# Nanobody recognition of a Chloroflexota GGDEF domain-containing protein

Target, a GGDEF domain-containing protein from Chloroflexota: MVTHSYPNKPLDWSGALQRRVFLDEAVTEFRKFQRYGHPFAFLILDIDEWQAFSQRTAPQIAETVLKQLVTALTQMLREHDRIGRLGSDEFGVLLLETDRQAALRTAERIRQDCAALVFSLGEQDYTLTLSIGGSLPRVEDSSFEKVFLRADQALQRAKQNGRNRVELE

Starting nanobody, numbered sequentially along the chain: QVQLVESGGGLVQPGGSLRLSCAASGSISSLNLIGWYRQAPGEQRESVASMLSSGSTRYADSVKGRFTISRDNAKNTVALQMNSLKPEDTAVYYCHAIRIPNRRVNDYWGQGTQVTVSS

All structures and changes in binding described here are computed predictions, not laboratory measurements.

## Variant 1: L33E/V105M

Pairing L33E in the binder's CDR1 with V105M in CDR3 lowers predicted affinity. Neither the starting design nor the variant docks reliably, so contacts cannot explain the loss. The starting design remains the baseline.

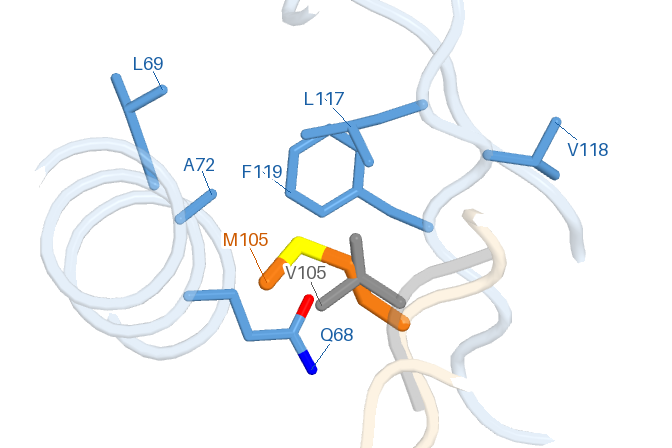
V105M beside target Q68, L117, V118 and F119, with the old side chain gray, the new one orange and target residues blue. These views use one predicted model apiece and draw its polar contacts as dashes; the text goes by what most predictions agree on, which may be fewer bonds.

## Variant 2: I98Y/R103D

The CDR3 variant I98Y/R103D ranks lower than the baseline. It adds an aromatic ring and reverses a charge, but the binder's placement stays too uncertain to interpret either swap.

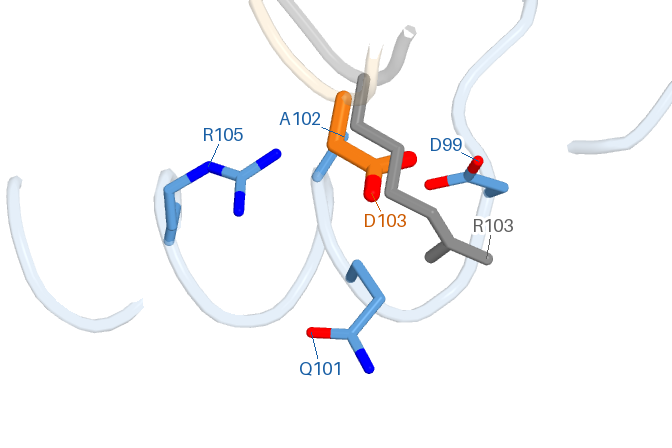
R103D near target D99, Q101, A102 and R105, with the old binder superimposed on the new pose.

## Variant 3: N32R/I100Y

With N32R/I100Y, predicted affinity is lower. These swaps enlarge side chains in CDR1 and CDR3, and there is again no dependable interface from which to infer a cause.

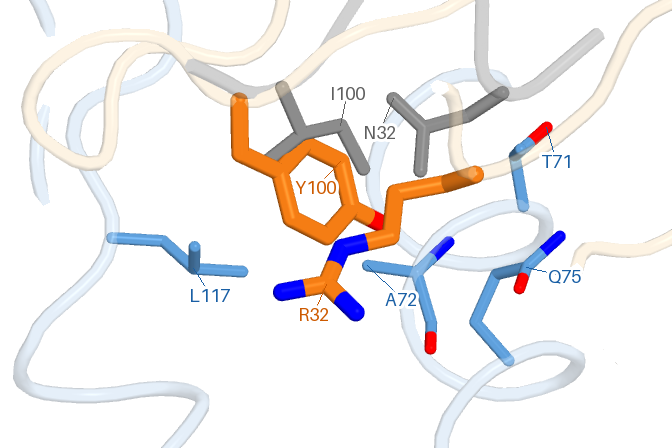
N32R and I100Y with target T71, A72, Q75 and L117.

## Variant 4: L52D

The CDR2 swap L52D leaves the ranking essentially unchanged and is not kept. The baseline has no settled pose, and in the variant the new aspartate makes no consistent contact with the target.

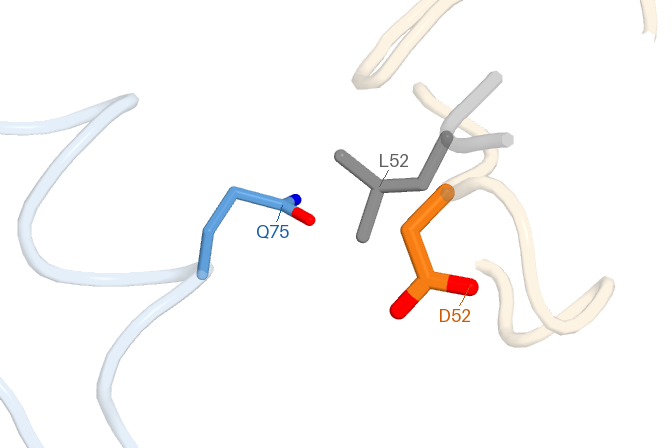
L52D shown with target Q75.

## Variant 5: R104G

R104G, in CDR3, ranks lower. Glycine removes a positive charge and loosens the backbone, but with neither design reliably placed, the reason for the loss is unclear.

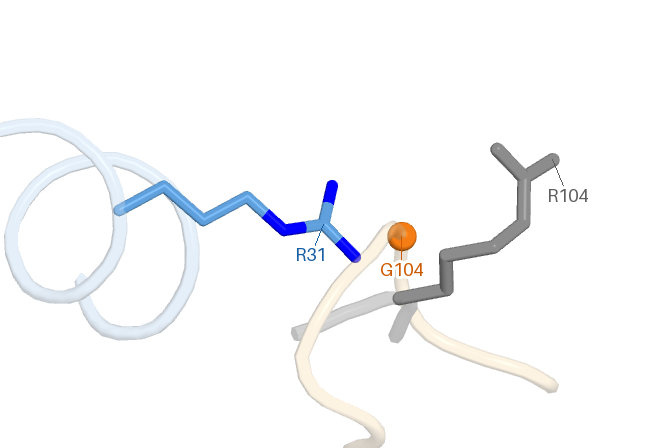
R104G near target R31, with the old binder overlaid on the new pose.

## Variant 6: L33D

Predicted affinity is higher with L33D, which becomes the baseline. The binder now adopts a defined pose, in which its D33 rests against T71 on a target helix and hydrogen-bonds to it. A short polar side chain plausibly suits this hydroxyl-bearing surface better than leucine. The earlier glutamate at this position came with V105M, so the two acids cannot be compared directly.

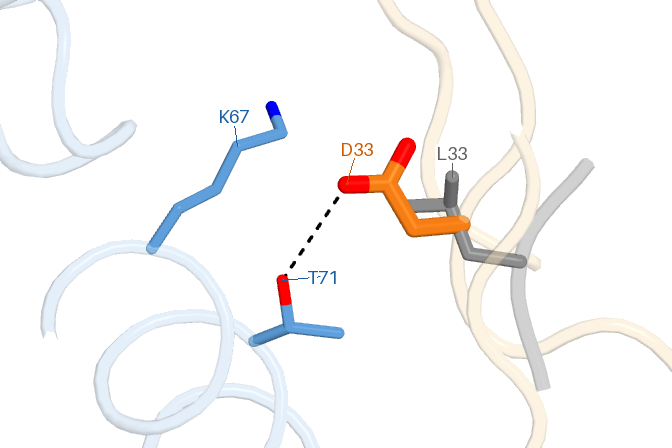
L33D beside target K67 and T71.

## Variant 7: N32S/I98A

N32S/I98A ranks far lower. In the baseline, binder N32 lies against target Q75 and binder I98 against target T71. Shortening both leaves no reliable pose, perhaps because too little surface remains to hold the helix, though the two effects cannot be separated.

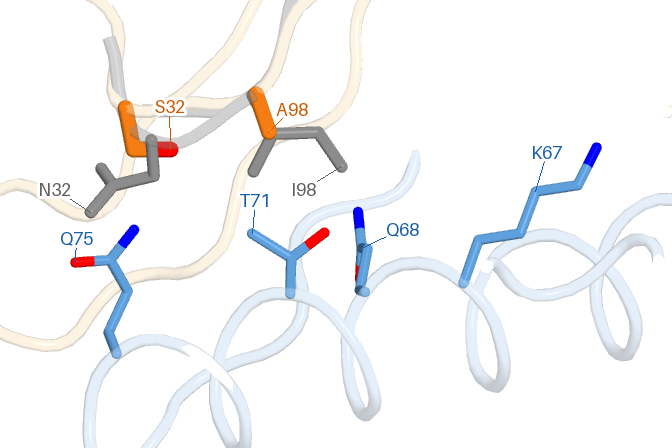
N32S and I98A with target K67, Q68, T71 and Q75.

## Variant 8: S56D/R58Y

The CDR2 pair S56D/R58Y ranks higher and is carried forward. Binder S56 only grazes target Y6, whereas D56 packs against target K9 and L11. Binder R58 contacts target L11, and Y58 extends that contact to D12 and W13, as a broad aromatic face is well suited to do.

The pose also shifts. Binder N32, L52 and I98 gain packing against target T71, L11 and K67, respectively. Binder L52 leaves target T74, and the hydrogen bonds from binder D33 and S53 to target T71 and Q75 disappear. The gain may therefore reflect the whole rearrangement, and this comparison cannot assign it to one swap.

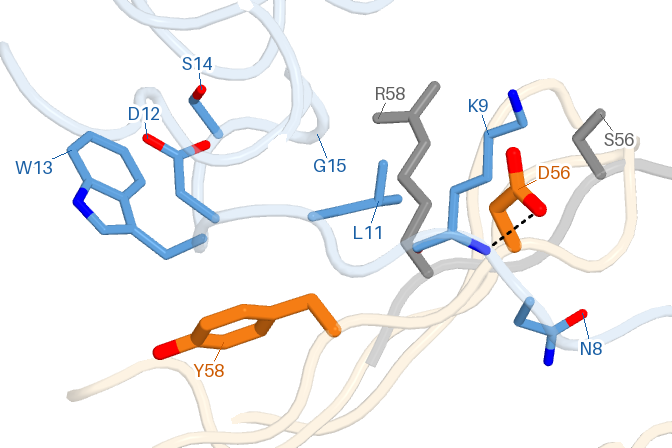
S56D and R58Y with target N8, K9, L11, D12 and W13.

## Variant 9: I98F/R103T

Predicted affinity is much lower for I98F/R103T. In the baseline, binder I98 fits against target K67, Q68 and T71, while binder R103 forms a main-chain hydrogen bond with target V118. The variant no longer docks convincingly. Phenylalanine may crowd the helix, or threonine may disturb the backbone pairing.

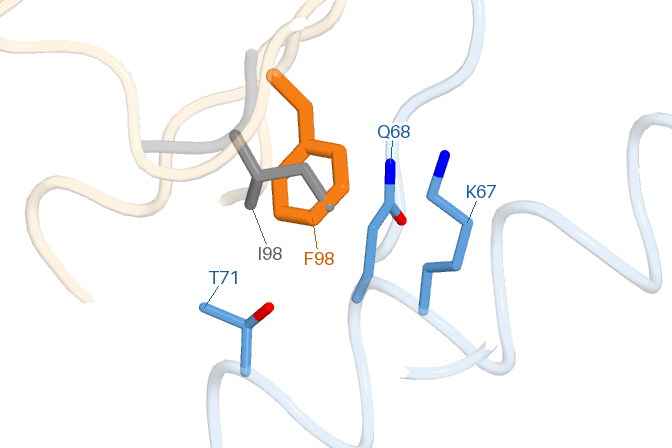
I98F beside target K67, Q68 and T71.

## Variant 10: D107G

D107G, in CDR3, ranks higher and joins the baseline. The aspartate only brushes target T64, Q68, S120, L121 and G122, and glycine keeps faint contact with Q68 and S120. Elsewhere, binder D56 loses its packing against target L11. No new contact explains the gain, which may come from removing a poorly partnered charge or letting the loop bend more freely.

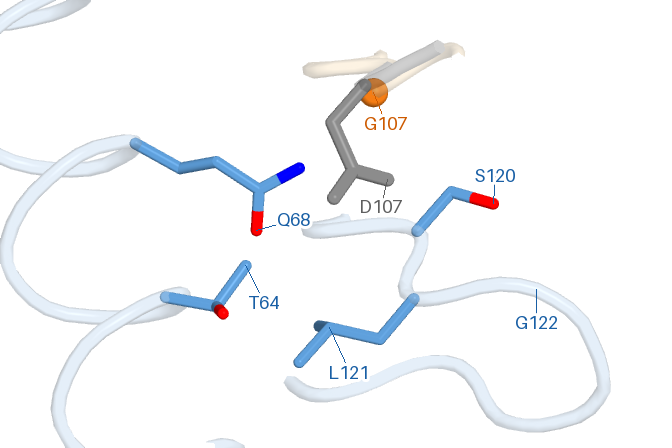
D107G with target T64, Q68, S120, L121 and G122.

## Variant 11: Y58V/I98P

Combining Y58V with I98P lowers predicted affinity sharply. Beforehand, binder Y58 covers target L11, D12 and W13, and binder I98 meets target K67, Q68 and T71. Afterward, the pose is uncertain. Valine lacks the ring's reach and proline constrains the backbone, so either could be responsible.

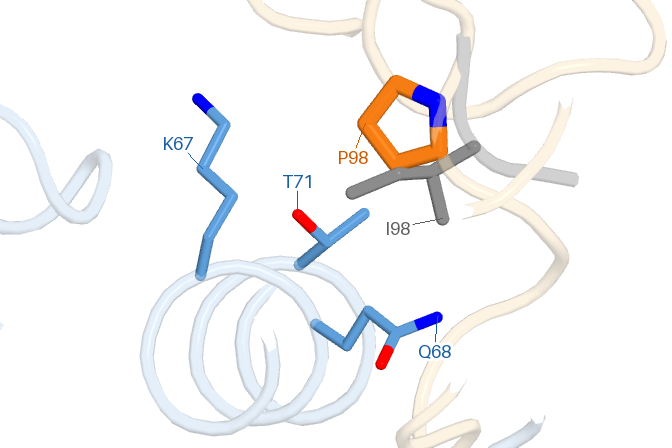
I98P near target K67, Q68 and T71, with the variant superimposed on the earlier design's pose.

## Variant 12: Y58R

The single reversion Y58R ranks far lower. Arginine keeps the contact with target L11 and hydrogen-bonds to the backbone of G15, but gives up D12 and W13. As the pose shifts, binder D33 regains its hydrogen bond to target T71, while binder I100 loses its packing there. This comparison isolates the tyrosine, whose broader packing appears to be worth more than the added hydrogen bonds.

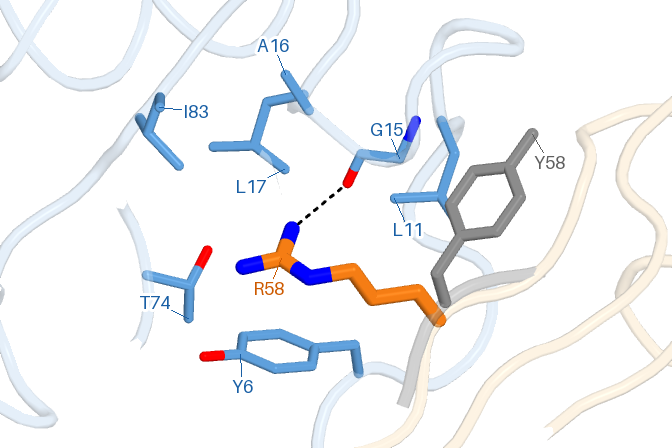
Y58R with target Y6, L11, G15 and nearby residues, with the old binder overlaid on the new pose.

## Variant 13: D33L/R104W

For D33L/R104W, predicted affinity is far lower. In the baseline, binder D33 forms a salt bridge with target K67, and binder R104 forms another with target D125 while leaning on V118. Hydrophobic replacements can make neither charge pair, which may explain why the variant has no well-defined pose. Each swap's share is unknown.

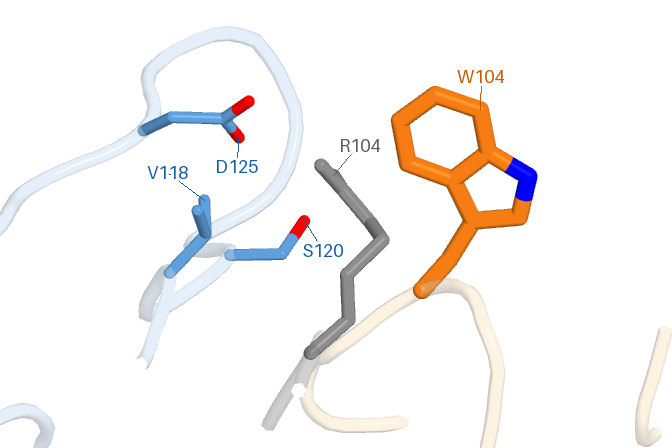
R104W near target V118, S120 and D125, with the variant placed on the earlier design's pose.

## Variant 14: V105M

On its own, V105M ranks much lower. Binder V105 nestles among target Q68, L117 and F119, and its backbone hydrogen-bonds to Q68 and to the main chain of V118 and S120. Methionine leaves the docking unresolved. Compact, β-branched valine probably fits the space and supports an extended backbone better. This swap may also have contributed to the loss with L33E/V105M.

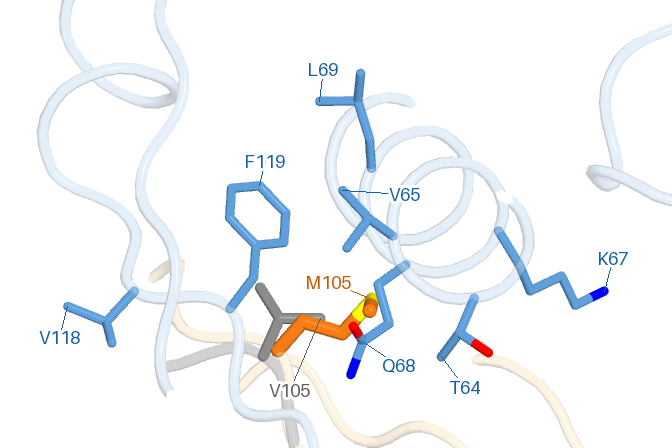
V105M near target V65, Q68, V118 and F119, with the variant overlaid on the earlier design's pose.

## Variant 15: Y58N/N106T

Y58N/N106T gives a far lower predicted affinity. Binder N58 retains target L11 but loses D12 and W13, while binder position 106 only skims target Q68 and S120 with either side chain. Binder Y37 gains packing against target K67, but hydrogen bonds from binder T57 to target N8 and from the binder's V105 backbone to target Q68 vanish. Given the Y58R result, losing the ring is the likelier cause.

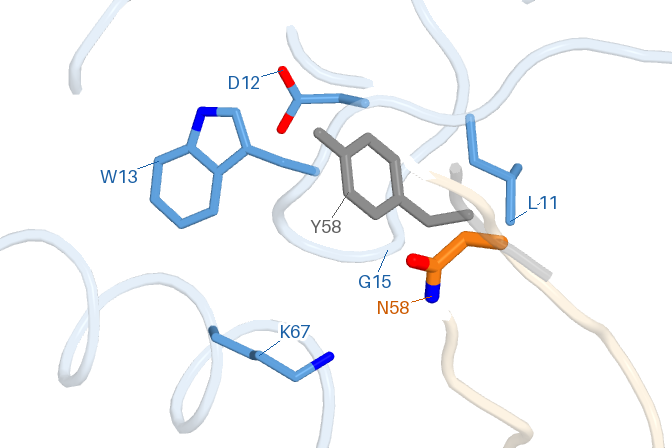
Y58N with target L11, D12, W13, G15 and K67.

## Variant 16: N32P/N106T

N32P/N106T ranks higher, and both swaps are kept. Binder N32 touches and hydrogen-bonds to target Q75. Proline surrenders that bond but packs against both T71 and Q75, and it may also stiffen CDR1. Binder T106, like the asparagine, has only marginal contact with target Q68 and S120.

In CDR2, binder D56 gains a hydrogen bond to the target's K9 backbone and recovers its packing against L11. Binder T57 trades its hydrogen bond to target N8 for a main-chain bond with L11. Binder S50 loses a hydrogen bond to target K67, and binder I98 loses its packing against target Q68. Proline makes the more visible local change, but neither swap is tested alone.

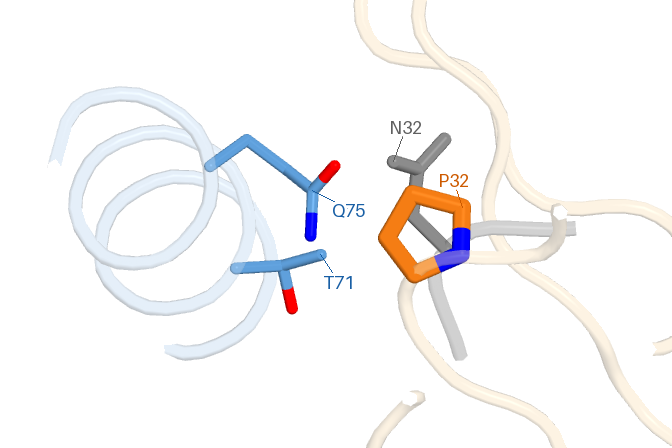
N32P beside target T71 and Q75.

## The design with N32P/L33D/S56D/R58Y/N106T/D107G

The best design overall ranks far higher than the start and has a confidently predicted interface.

Its sequence is: QVQLVESGGGLVQPGGSLRLSCAASGSISSLPDIGWYRQAPGEQRESVASMLSSGDTYYADSVKGRFTISRDNAKNTVALQMNSLKPEDTAVYYCHAIRIPNRRVTGYWGQGTQVTVSS

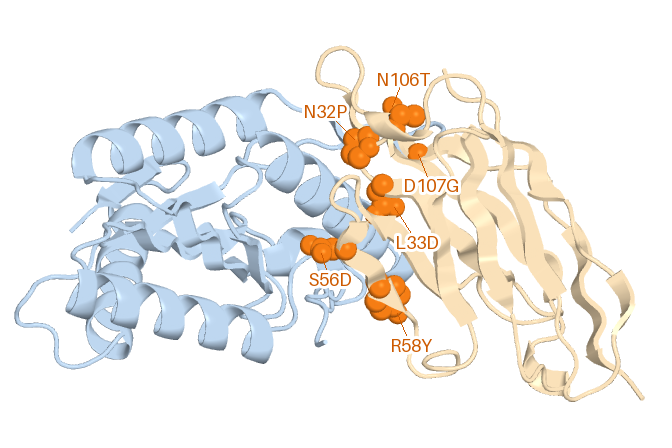
The whole final complex, with the target pale blue, the binder pale orange and side chains that differ from the start as orange spheres.

## What this target wants from a binder

The predictions favor a binder that engages three surfaces. At the target's K9–W13 loop, they favor tyrosine at binder position 58, spanning target L11, D12 and W13. Binder L52 and D56 add packing, and D56 and T57 hydrogen-bond to the loop's backbone.

Along the target's K67–Q75 helix, they favor aspartate at binder position 33, opposite K67, with the nonpolar binder residues P32, I98 and I100 covering the helical face. The binder's framework Q44 also meets target Q60.

At the target's V118–S120 strand, they favor backbone pairing through binder R103 and V105, with a compact branched side chain at 105 and a positive one at 104 to reach target D125. Glycine is preferred to aspartate at binder position 107.

The clearest swaps to avoid are methionine at binder position 105 and arginine at 58. Other replacements of Y58, all tested replacements of I98, and the joint removal of the salt bridges also rank lower, although that evidence comes only from paired swaps.